Student: The target is a FecR family protein from Bordetella pertussis, possibly one domain of it, and the binder is a minibinder of 73 residues. These are the starting sequences.
Target: MADASTGVGERRQIVPGPGVRLVLASDSAVRLRIDATRRAIALLRGEMLVDVHSGAAQPALQVDTGYGMALAEQARFGVCRAGGSARIGVYAGSVQVASAPHAPWHRGEAGESLRLD
Starting binder: MKKEKKPFKPKFLEGMEPEEMTIDELKIAIEYYLSYLGPEYAKSYDEIEEVIDKMSIEELRELLKKLKEEAEQ

Predicted complex (target, then binder):
Amino acid sequence: MADASTGVGERRQIVPGPGVRLVLASDSAVRLRIDATRRAIALLRGEMLVDVHSGAAQPALQVDTGYGMALAEQARFGVCRAGGSARIGVYAGSVQVASAPHAPWHRGEAGESLRLD
Amino acid sequence: MKKEKKPFKPKFLEGMEPEEMTIDELKIAIEYYLSYLGPEYAKSYDEIEEVIDKMSIEELRELLKKLKEEAEQ
């Protein structure tokens, strides 16, 4: 079950915890797992835009794209799922991305996109 | 995994006017267009980020309009 979702043509701002802001685009859904020890978001369908800032005691934000994992501490980036793949577009900061739990991590810089499938 | 040299355009930017955007959406849109416009904006990127965080919503709307026009030329 999604913790937050949008219908077709809807968009929605969510502040799921300190230092994290989301914008859900049309027909999107997320699951949220944010507490004192972790900050994790799963994109279940659609597209979201993420603004994350990490303070001294805050863990990196984990984003499960369905086709790989992203980690970010200070970044603005988008994640979308379509056609059996996910894309991560980095607008500011940097994001580390892996296609599977034990796969190598790759850094995405502002101005880049990464495709996972 | 494949890297691409241009960021994908956020879906919510299609059909939205700057006046309909929140401050967070405006900042994301501005940073998308800055990242899209590439190296000729690189040297001012950190400076613009600092300034963007202090801008009013009206200033953000005006900046977004200018960047969008530049990117679409």
What does the site look like?

Tutor: It is mostly a surface of strands. Nonpolar side chains such as Val23, Leu49, Val79, Tyr91 and Leu114 lie among charged ones: Arg11, Arg21, Arg76, Arg87 and Arg115 are positive, while Glu47, Asp51 and Glu112 are negative. The binder lays a short strand, residues 2 to 4, beside target residues Ser113 and Arg115. A loop follows, then a first helix that faces Leu49, Arg76 and Tyr91. No binding has been measured here; the structures and the effects of every mutation are computed predictions.

Student: The first round puts glutamine in place of Lys11, in the binder's loop. What is Lys11 doing?

Tutor: Its backbone hydrogen-bonds to the target's Glu47, and its side chain lies against that residue. The mutation is predicted to be advantageous, so it joins the parent sequence. Gln11 keeps the backbone bond, rests on Ala25 and adds a side-chain hydrogen bond to the backbone of Ser26. An uncharged polar side chain probably suits that spot.

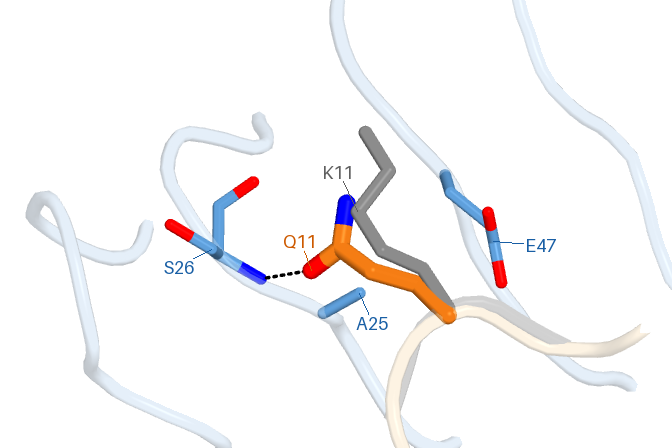
Glutamine in place of Lys11, with the old side chain gray, the new one orange and target residues Ala25, Ser26 and Glu47 blue. These views use one predicted model apiece and draw its polar contacts as dashes; the description keeps to bonds found in a majority of the models.

Student: Next comes isoleucine in place of Tyr45, on the second helix. What would be given up?

Tutor: Tyr45 hydrogen-bonds to the target's Asp51 and covers His53, Gln74, Ala75 and Arg76. Losing it is predicted to be damaging, and the parent sequence stays as it was. Ile45 has only slight contact with Tyr91 and Ala110. It has neither the hydroxyl nor the aromatic ring, which likely explains much of the loss, though Glu4 also drops its salt bridge with Arg115.

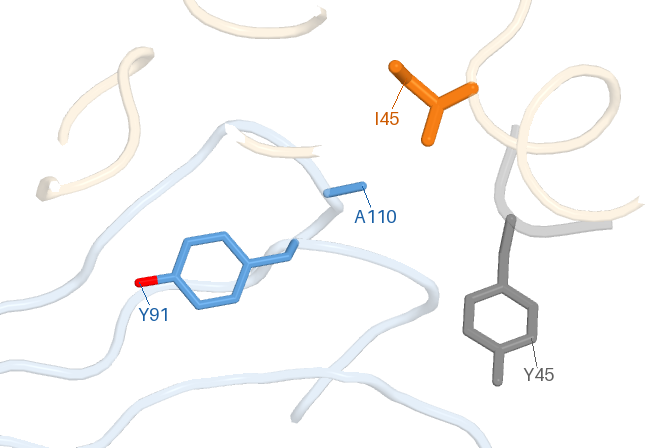
Isoleucine in place of Tyr45, with the old binder laid onto the new pose and target residues Tyr91 and Ala110 shown.

Student: What about tyrosine in place of Pro7? Pro7 is in the loop, against the target's Tyr91 and Gly111.

Tutor: This round brings a large predicted loss, and the mutation is dropped. The model finds no placement for Tyr7 that can be trusted, so there are no new contacts to interpret. The much larger side chain may not fit where the compact proline sat.

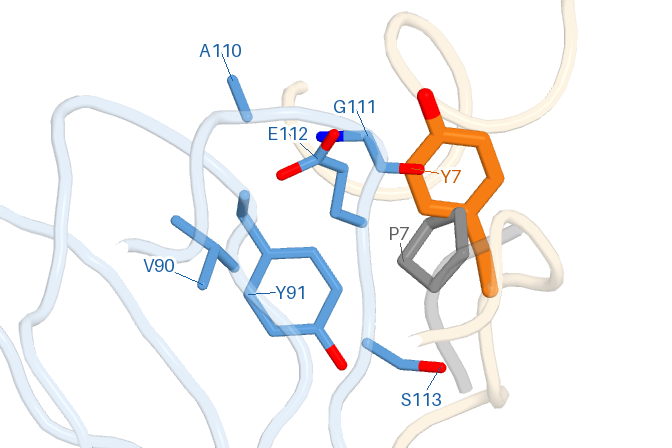
Tyrosine in place of Pro7, near target residues Val90, Tyr91, Ala110, Gly111, Glu112 and Ser113.

Student: And isoleucine in place of Asp46, beside Tyr45 on the second helix?

Tutor: Asp46 has only marginal contact with the target's Gln74, yet replacing it is predicted to be damaging. The parent sequence is unchanged. Ile46 makes no lasting contact, and further away Glu4 loses its salt bridges with Arg87 and Arg115. Swapping a charged side chain for a greasy one that covers nothing is a plausible cause, but the local contacts don't explain the distant changes.

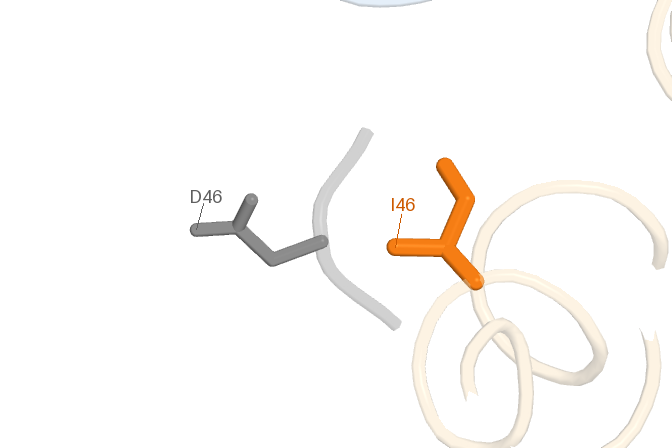
Isoleucine in place of Asp46, with the old binder laid onto the new pose and no target residue close enough to be drawn.

Student: The next round returns to position 11, with isoleucine in place of Gln11. Does the spot accept a nonpolar side chain?

Tutor: Recall that Gln11 touches Ala25 and bonds through its side chain to the backbone of Ser26. The prediction is a loss, so Gln11 stays. Ile11 keeps the backbone hydrogen bond to Glu47 and leans on that residue, but its side chain cannot hydrogen-bond to Ser26. That missing bond is the likeliest reason.

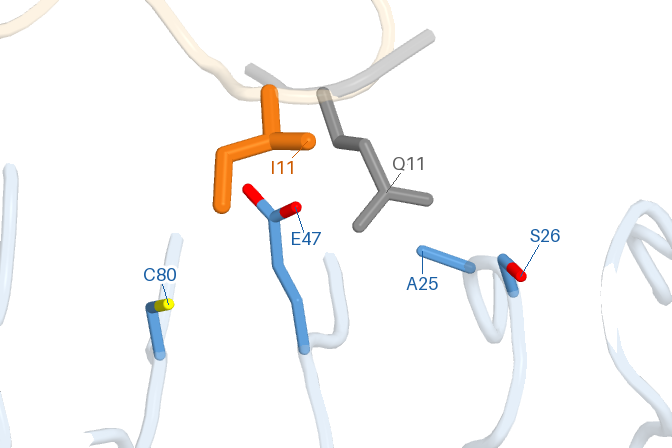
Isoleucine in place of Gln11, with target residues Ala25, Ser26, Glu47 and Cys80.

Student: Then there is glutamine in place of Phe8. How much does Phe8 touch?

Tutor: A great deal. It lies across the target's Glu47, Gly78, Val79, Cys80, Arg87, Ile88 and Gly89, while its backbone hydrogen-bonds to Tyr91 and Ser113. The mutation is predicted to be damaging and is not kept. Gln8 has no placement that the model supports with confidence. A polar side chain probably cannot replace the broad nonpolar contact of the ring.

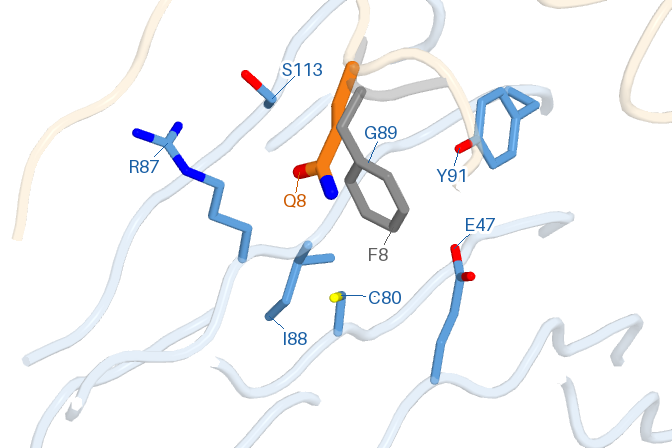
Glutamine in place of Phe8, among target residues Glu47, Cys80, Arg87, Ile88, Gly89, Tyr91 and Ser113.

Student: On the first helix, phenylalanine in place of Ile28 is a change from one nonpolar residue to another. What does Ile28 reach?

Tutor: Only the target's Leu49. The mutation is predicted to be highly advantageous, and Phe28 enters the parent sequence. The new ring touches Val23, Leu49, Val50, Asp51, Arg76 and Tyr91, and nearby Glu25 gains a hydrogen bond to Gln13. A larger nonpolar side chain seems to cover a patch that isoleucine left mostly open.

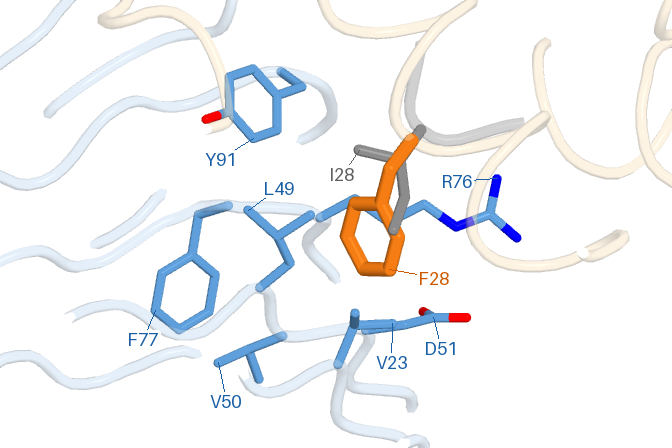
Phenylalanine in place of Ile28, with target residues Val23, Leu49, Val50, Asp51, Arg76, Phe77 and Tyr91.

Student: Position 7 comes up again, now with asparagine in place of Pro7. Could a smaller, polar residue work beside Tyr91 and Gly111?

Tutor: It is predicted to be damaging, though less severely than tyrosine was, and Pro7 remains. Asn7 touches Gly89 and Tyr91, and its side chain hydrogen-bonds to the backbone of Val90. That new bond evidently doesn't make up for what is lost, which includes the backbone bond from Phe8 to Ser113. Proline's rigidity may be part of what is missing.

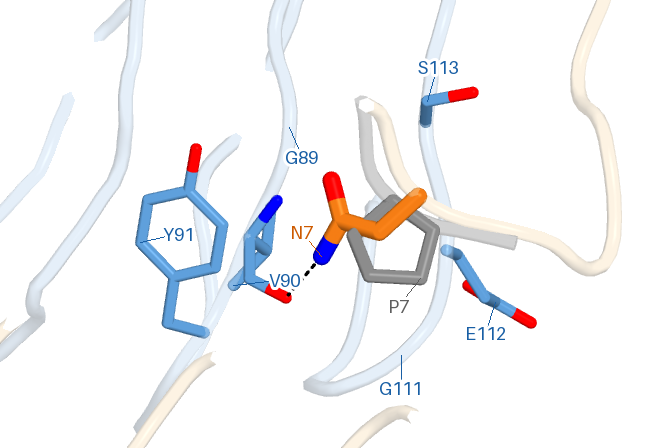
Asparagine in place of Pro7, with target residues Gly89, Val90, Tyr91, Gly111, Glu112 and Ser113.

Student: Would valine in place of Pro7 be closer in character, being small and nonpolar?

Tutor: Closer, yes, but a loss is predicted here too, and the parent sequence keeps Pro7. Val7 holds on to Tyr91 and Gly111 and adds Gly89 and Glu112, so contact at the position itself doesn't account for the result. As with asparagine, Phe8 loses its backbone bond to Ser113. Proline's rigid ring may help to hold this loop in shape.

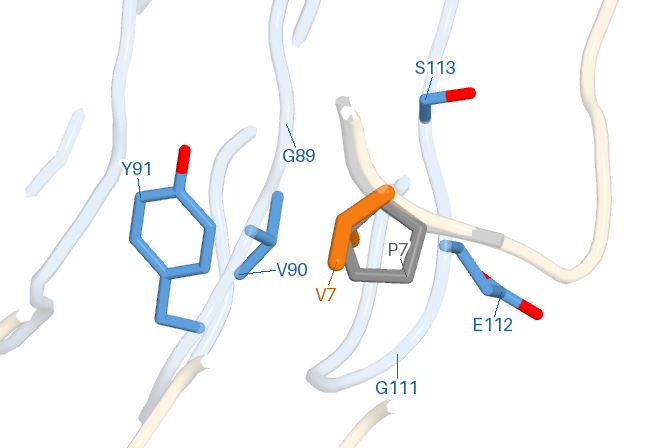
Valine in place of Pro7, with target residues Gly89, Val90, Tyr91, Gly111, Glu112 and Ser113.

Student: How about tyrosine in place of Phe28? It keeps the ring that touches Val23, Leu49, Val50, Asp51, Arg76 and Tyr91, and adds a hydroxyl.

Tutor: The hydroxyl doesn't help: the mutation is predicted to be damaging, and Phe28 stays. Tyr28 still covers Val23, Leu49, Val50 and Arg76, and it hydrogen-bonds to the backbone of Leu49, Val50 and Asp51. However, Glu25 loses its bond to Gln13. A polar group probably sits less well in this largely nonpolar patch.

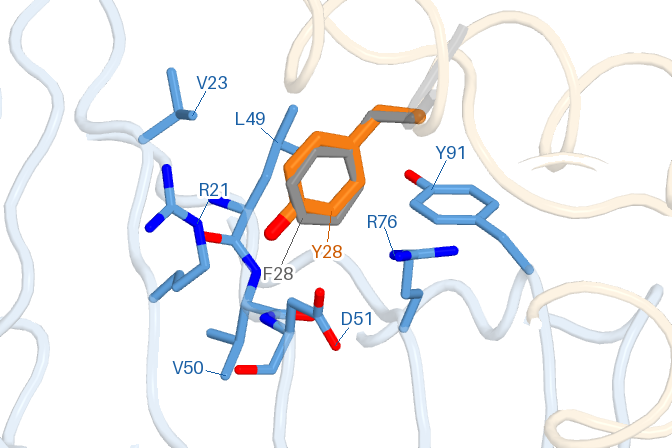
Tyrosine in place of Phe28, with target residues Arg21, Val23, Leu49, Val50, Asp51, Arg76 and Tyr91.

Student: At the start of the chain, what does glutamine in place of Met1 do?

Tutor: Met1 rests on the target's Val97, His106, Leu114 and Leu116. Replacing it is predicted to be damaging, so the parent sequence is kept. Gln1 gains a hydrogen bond to His106 and still touches Leu116, but loses Val97 and Leu114. Those neighbors are nonpolar, so a nonpolar side chain is likely the better match.

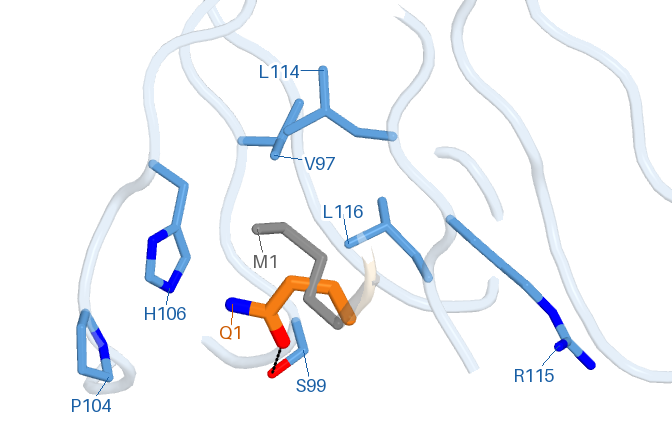
Glutamine in place of Met1, with target residues Val97, Ser99, Pro104, His106, Leu114, Arg115 and Leu116.

Student: Next door is tyrosine in place of Lys2, on the edge strand. Is that side chain important?

Tutor: The only contact of Lys2 is a backbone hydrogen bond to the target's Arg115. The mutation is predicted to be tolerated, with no real change, so it isn't carried forward. Tyr2 keeps the backbone bond and lays its side chain on Arg115. The strand pairing probably matters more here than the side chain.

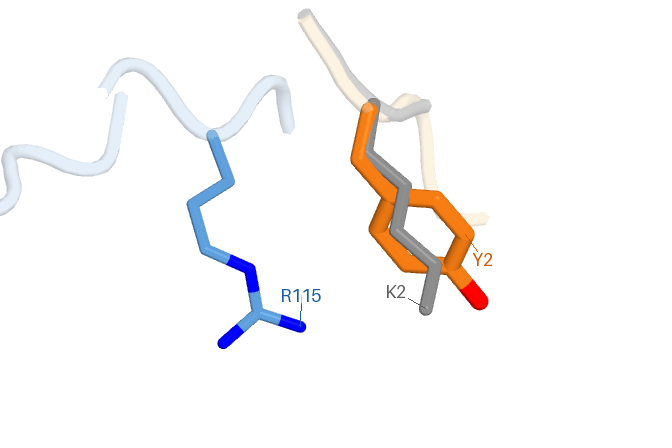
Tyrosine in place of Lys2, beside target residue Arg115.

Student: What of isoleucine in place of Ser35, on the first helix near Tyr91?

Tutor: Ser35 touches Tyr91 alone, and the predicted effect of replacing it is neutral. The parent sequence stays. Ile35 reaches Gly111 as well as Tyr91, but Phe8 loses contact with Ile88 and its backbone bond to Ser113, and Phe28 loses Val23. The added nonpolar contact is probably offset by those losses.

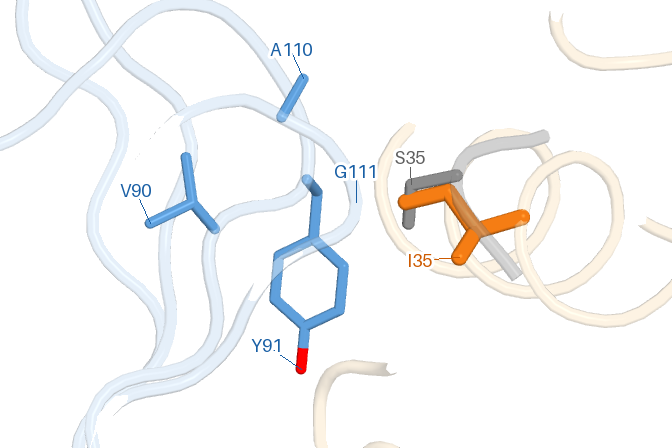
Isoleucine in place of Ser35, with target residues Val90, Tyr91, Ala110 and Gly111.

Student: Position 8 returns with glutamate in place of Phe8. Arg87 is close by, so could a negative charge pay off?

Tutor: Glu8 does form a salt bridge with Arg87, yet a large loss is predicted, and Phe8 is retained. Apart from Arg87, the new side chain gives up everything the ring covered, from Glu47 to Gly89. One charge pair likely cannot repay so much lost nonpolar contact, and Glu47 nearby is itself negative.

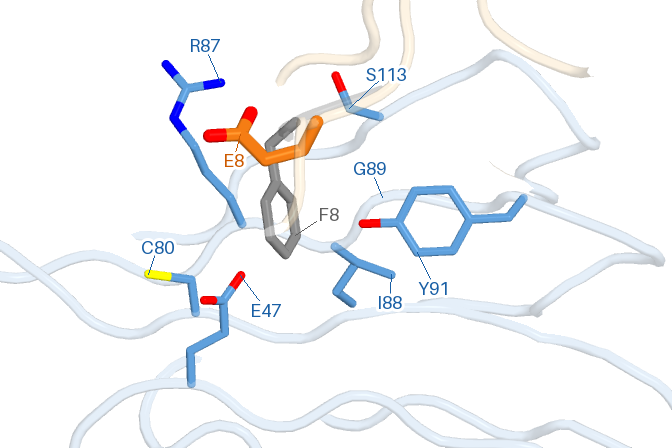
Glutamate in place of Phe8, with target residues Glu47, Cys80, Arg87, Ile88, Gly89, Tyr91 and Ser113.

Student: Threonine in place of Glu20 looks milder. Glu20 is in the loop before the first helix, with only a faint contact to Arg11.

Tutor: Even so, the mutation is predicted to be severely damaging, and it is rejected. Thr20 makes a backbone hydrogen bond to Arg11, while Phe8 loses Glu47 and Ser113, and Gln11 loses Ala25. Removing a negative charge near Arg11 may hurt, but the contacts don't explain so large an effect.

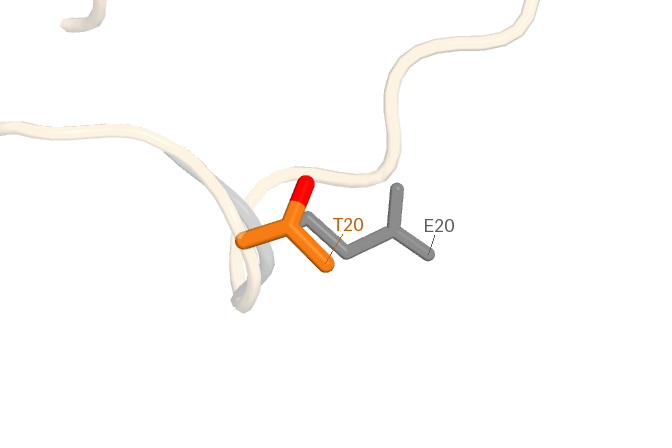
Threonine in place of Glu20, with no target residue close enough to be drawn.

Student: Serine in place of Glu31 also removes a negative charge. Doesn't Glu31 pair with Arg76?

Tutor: It does, through a salt bridge, and it lies along that arginine too. Still, the mutation is predicted to be advantageous, and Ser31 enters the parent sequence. Ser31 hydrogen-bonds to Arg76 and touches Tyr91; elsewhere, Asp46 gains a hydrogen bond to Gln74. A small polar side chain may simply fit better beside Tyr91, though the contacts alone wouldn't have foretold a gain.

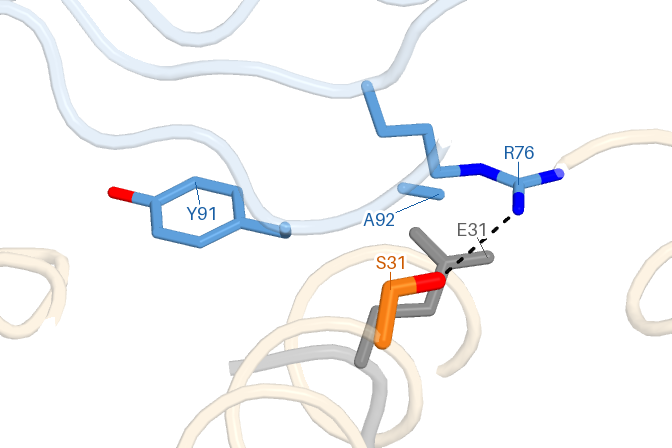
Serine in place of Glu31, with target residues Arg76, Tyr91 and Ala92.

Student: With Ser31 in place, what does leucine in place of Phe28 do? The ring now touches Val23, Leu49, Val50, Asp51 and Arg76.

Tutor: It is predicted to be tolerated, with no clear gain or loss, so Phe28 stays. Leu28 keeps Val23, Leu49 and Arg76 but gives up Val50 and Asp51, while Ser31 now rests on Arg76. Nonpolar reach across this patch seems to matter more than the aromatic ring itself.

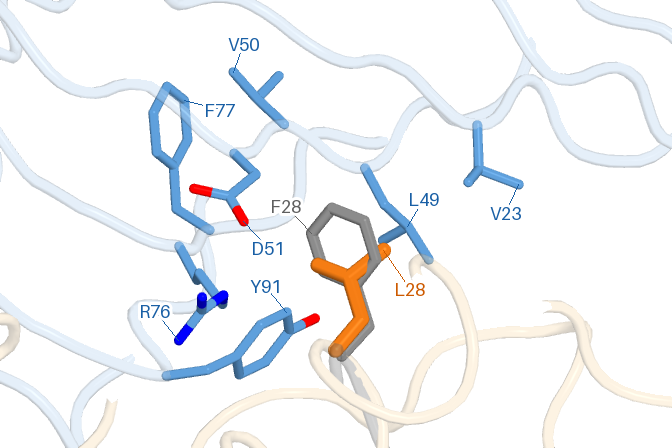
Leucine in place of Phe28, with target residues Val23, Leu49, Val50, Asp51, Arg76, Phe77 and Tyr91.

Student: And alanine in place of Leu64, on the third helix?

Tutor: Leu64 has no lasting contact with the target, and the mutation is predicted to be tolerated, leaving things level. The parent sequence is unchanged. Ala64 touches nothing on the target either, which fits a position away from the interface.

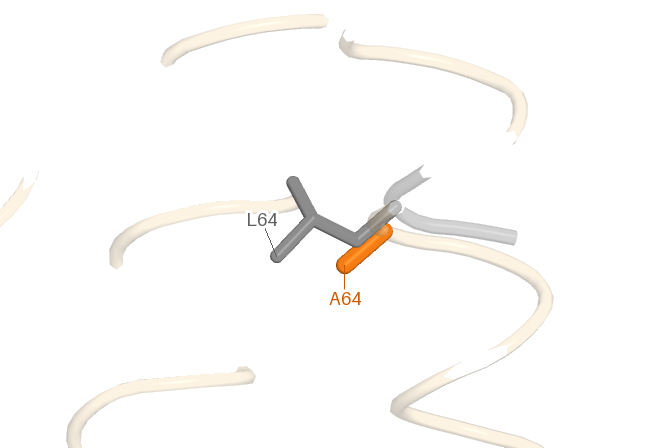
Alanine in place of Leu64, with no target residue close enough to be drawn.

Student: Which sequence is the best, then?

Tutor: The parent sequence from the serine round, which carries Gln11, Phe28 and Ser31. Its predicted gain over the starting binder is large.
Best binder: MKKEKKPFKPQFLEGMEPEEMTIDELKFAISYYLSYLGPEYAKSYDEIEEVIDKMSIEELRELLKKLKEEAEQ

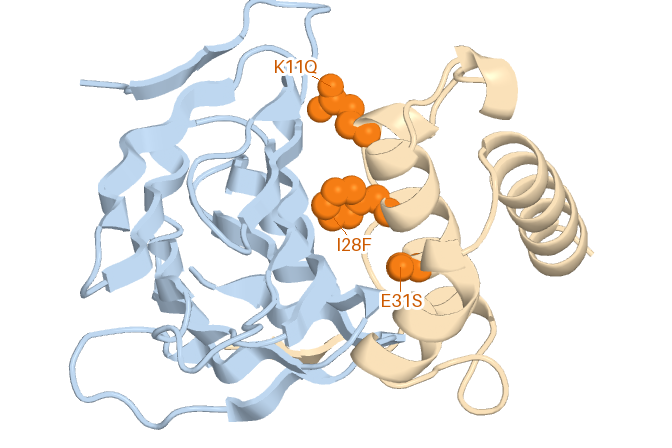
The whole final complex, with the target pale blue, the binder pale orange and the side chains that differ from the start as orange spheres.

Student: So what does this target want from a binder?

Tutor: The predictions favor broad nonpolar contact at two places. Position 8 needs phenylalanine over Val79, Cys80 and Ile88; both polar replacements lose. Position 28 wants a long nonpolar side chain over Val23 and Leu49: phenylalanine and leucine score alike, isoleucine reaches too little, and tyrosine's hydroxyl is unwelcome.

Around these, keep proline at 7, since larger, polar and small nonpolar replacements all lose. Keep methionine at 1, and tyrosine at 45, where it meets Asp51 and Arg76. Position 11 favors an uncharged polar side chain that can reach the backbone of Ser26, and position 31 favors a small polar one between Arg76 and Tyr91.

Charge needs care. Glu20 and Asp46 touch little, yet replacing either is predicted to be damaging, for reasons that remain unclear. A salt bridge isn't always worth having: the one at Glu31 is given up for a gain, and the one created at position 8 doesn't rescue that mutation. Positions 2, 35 and 64 tolerate the single changes tried, so they offer some freedom. Above all, avoid trading wide nonpolar contact for a lone polar bond.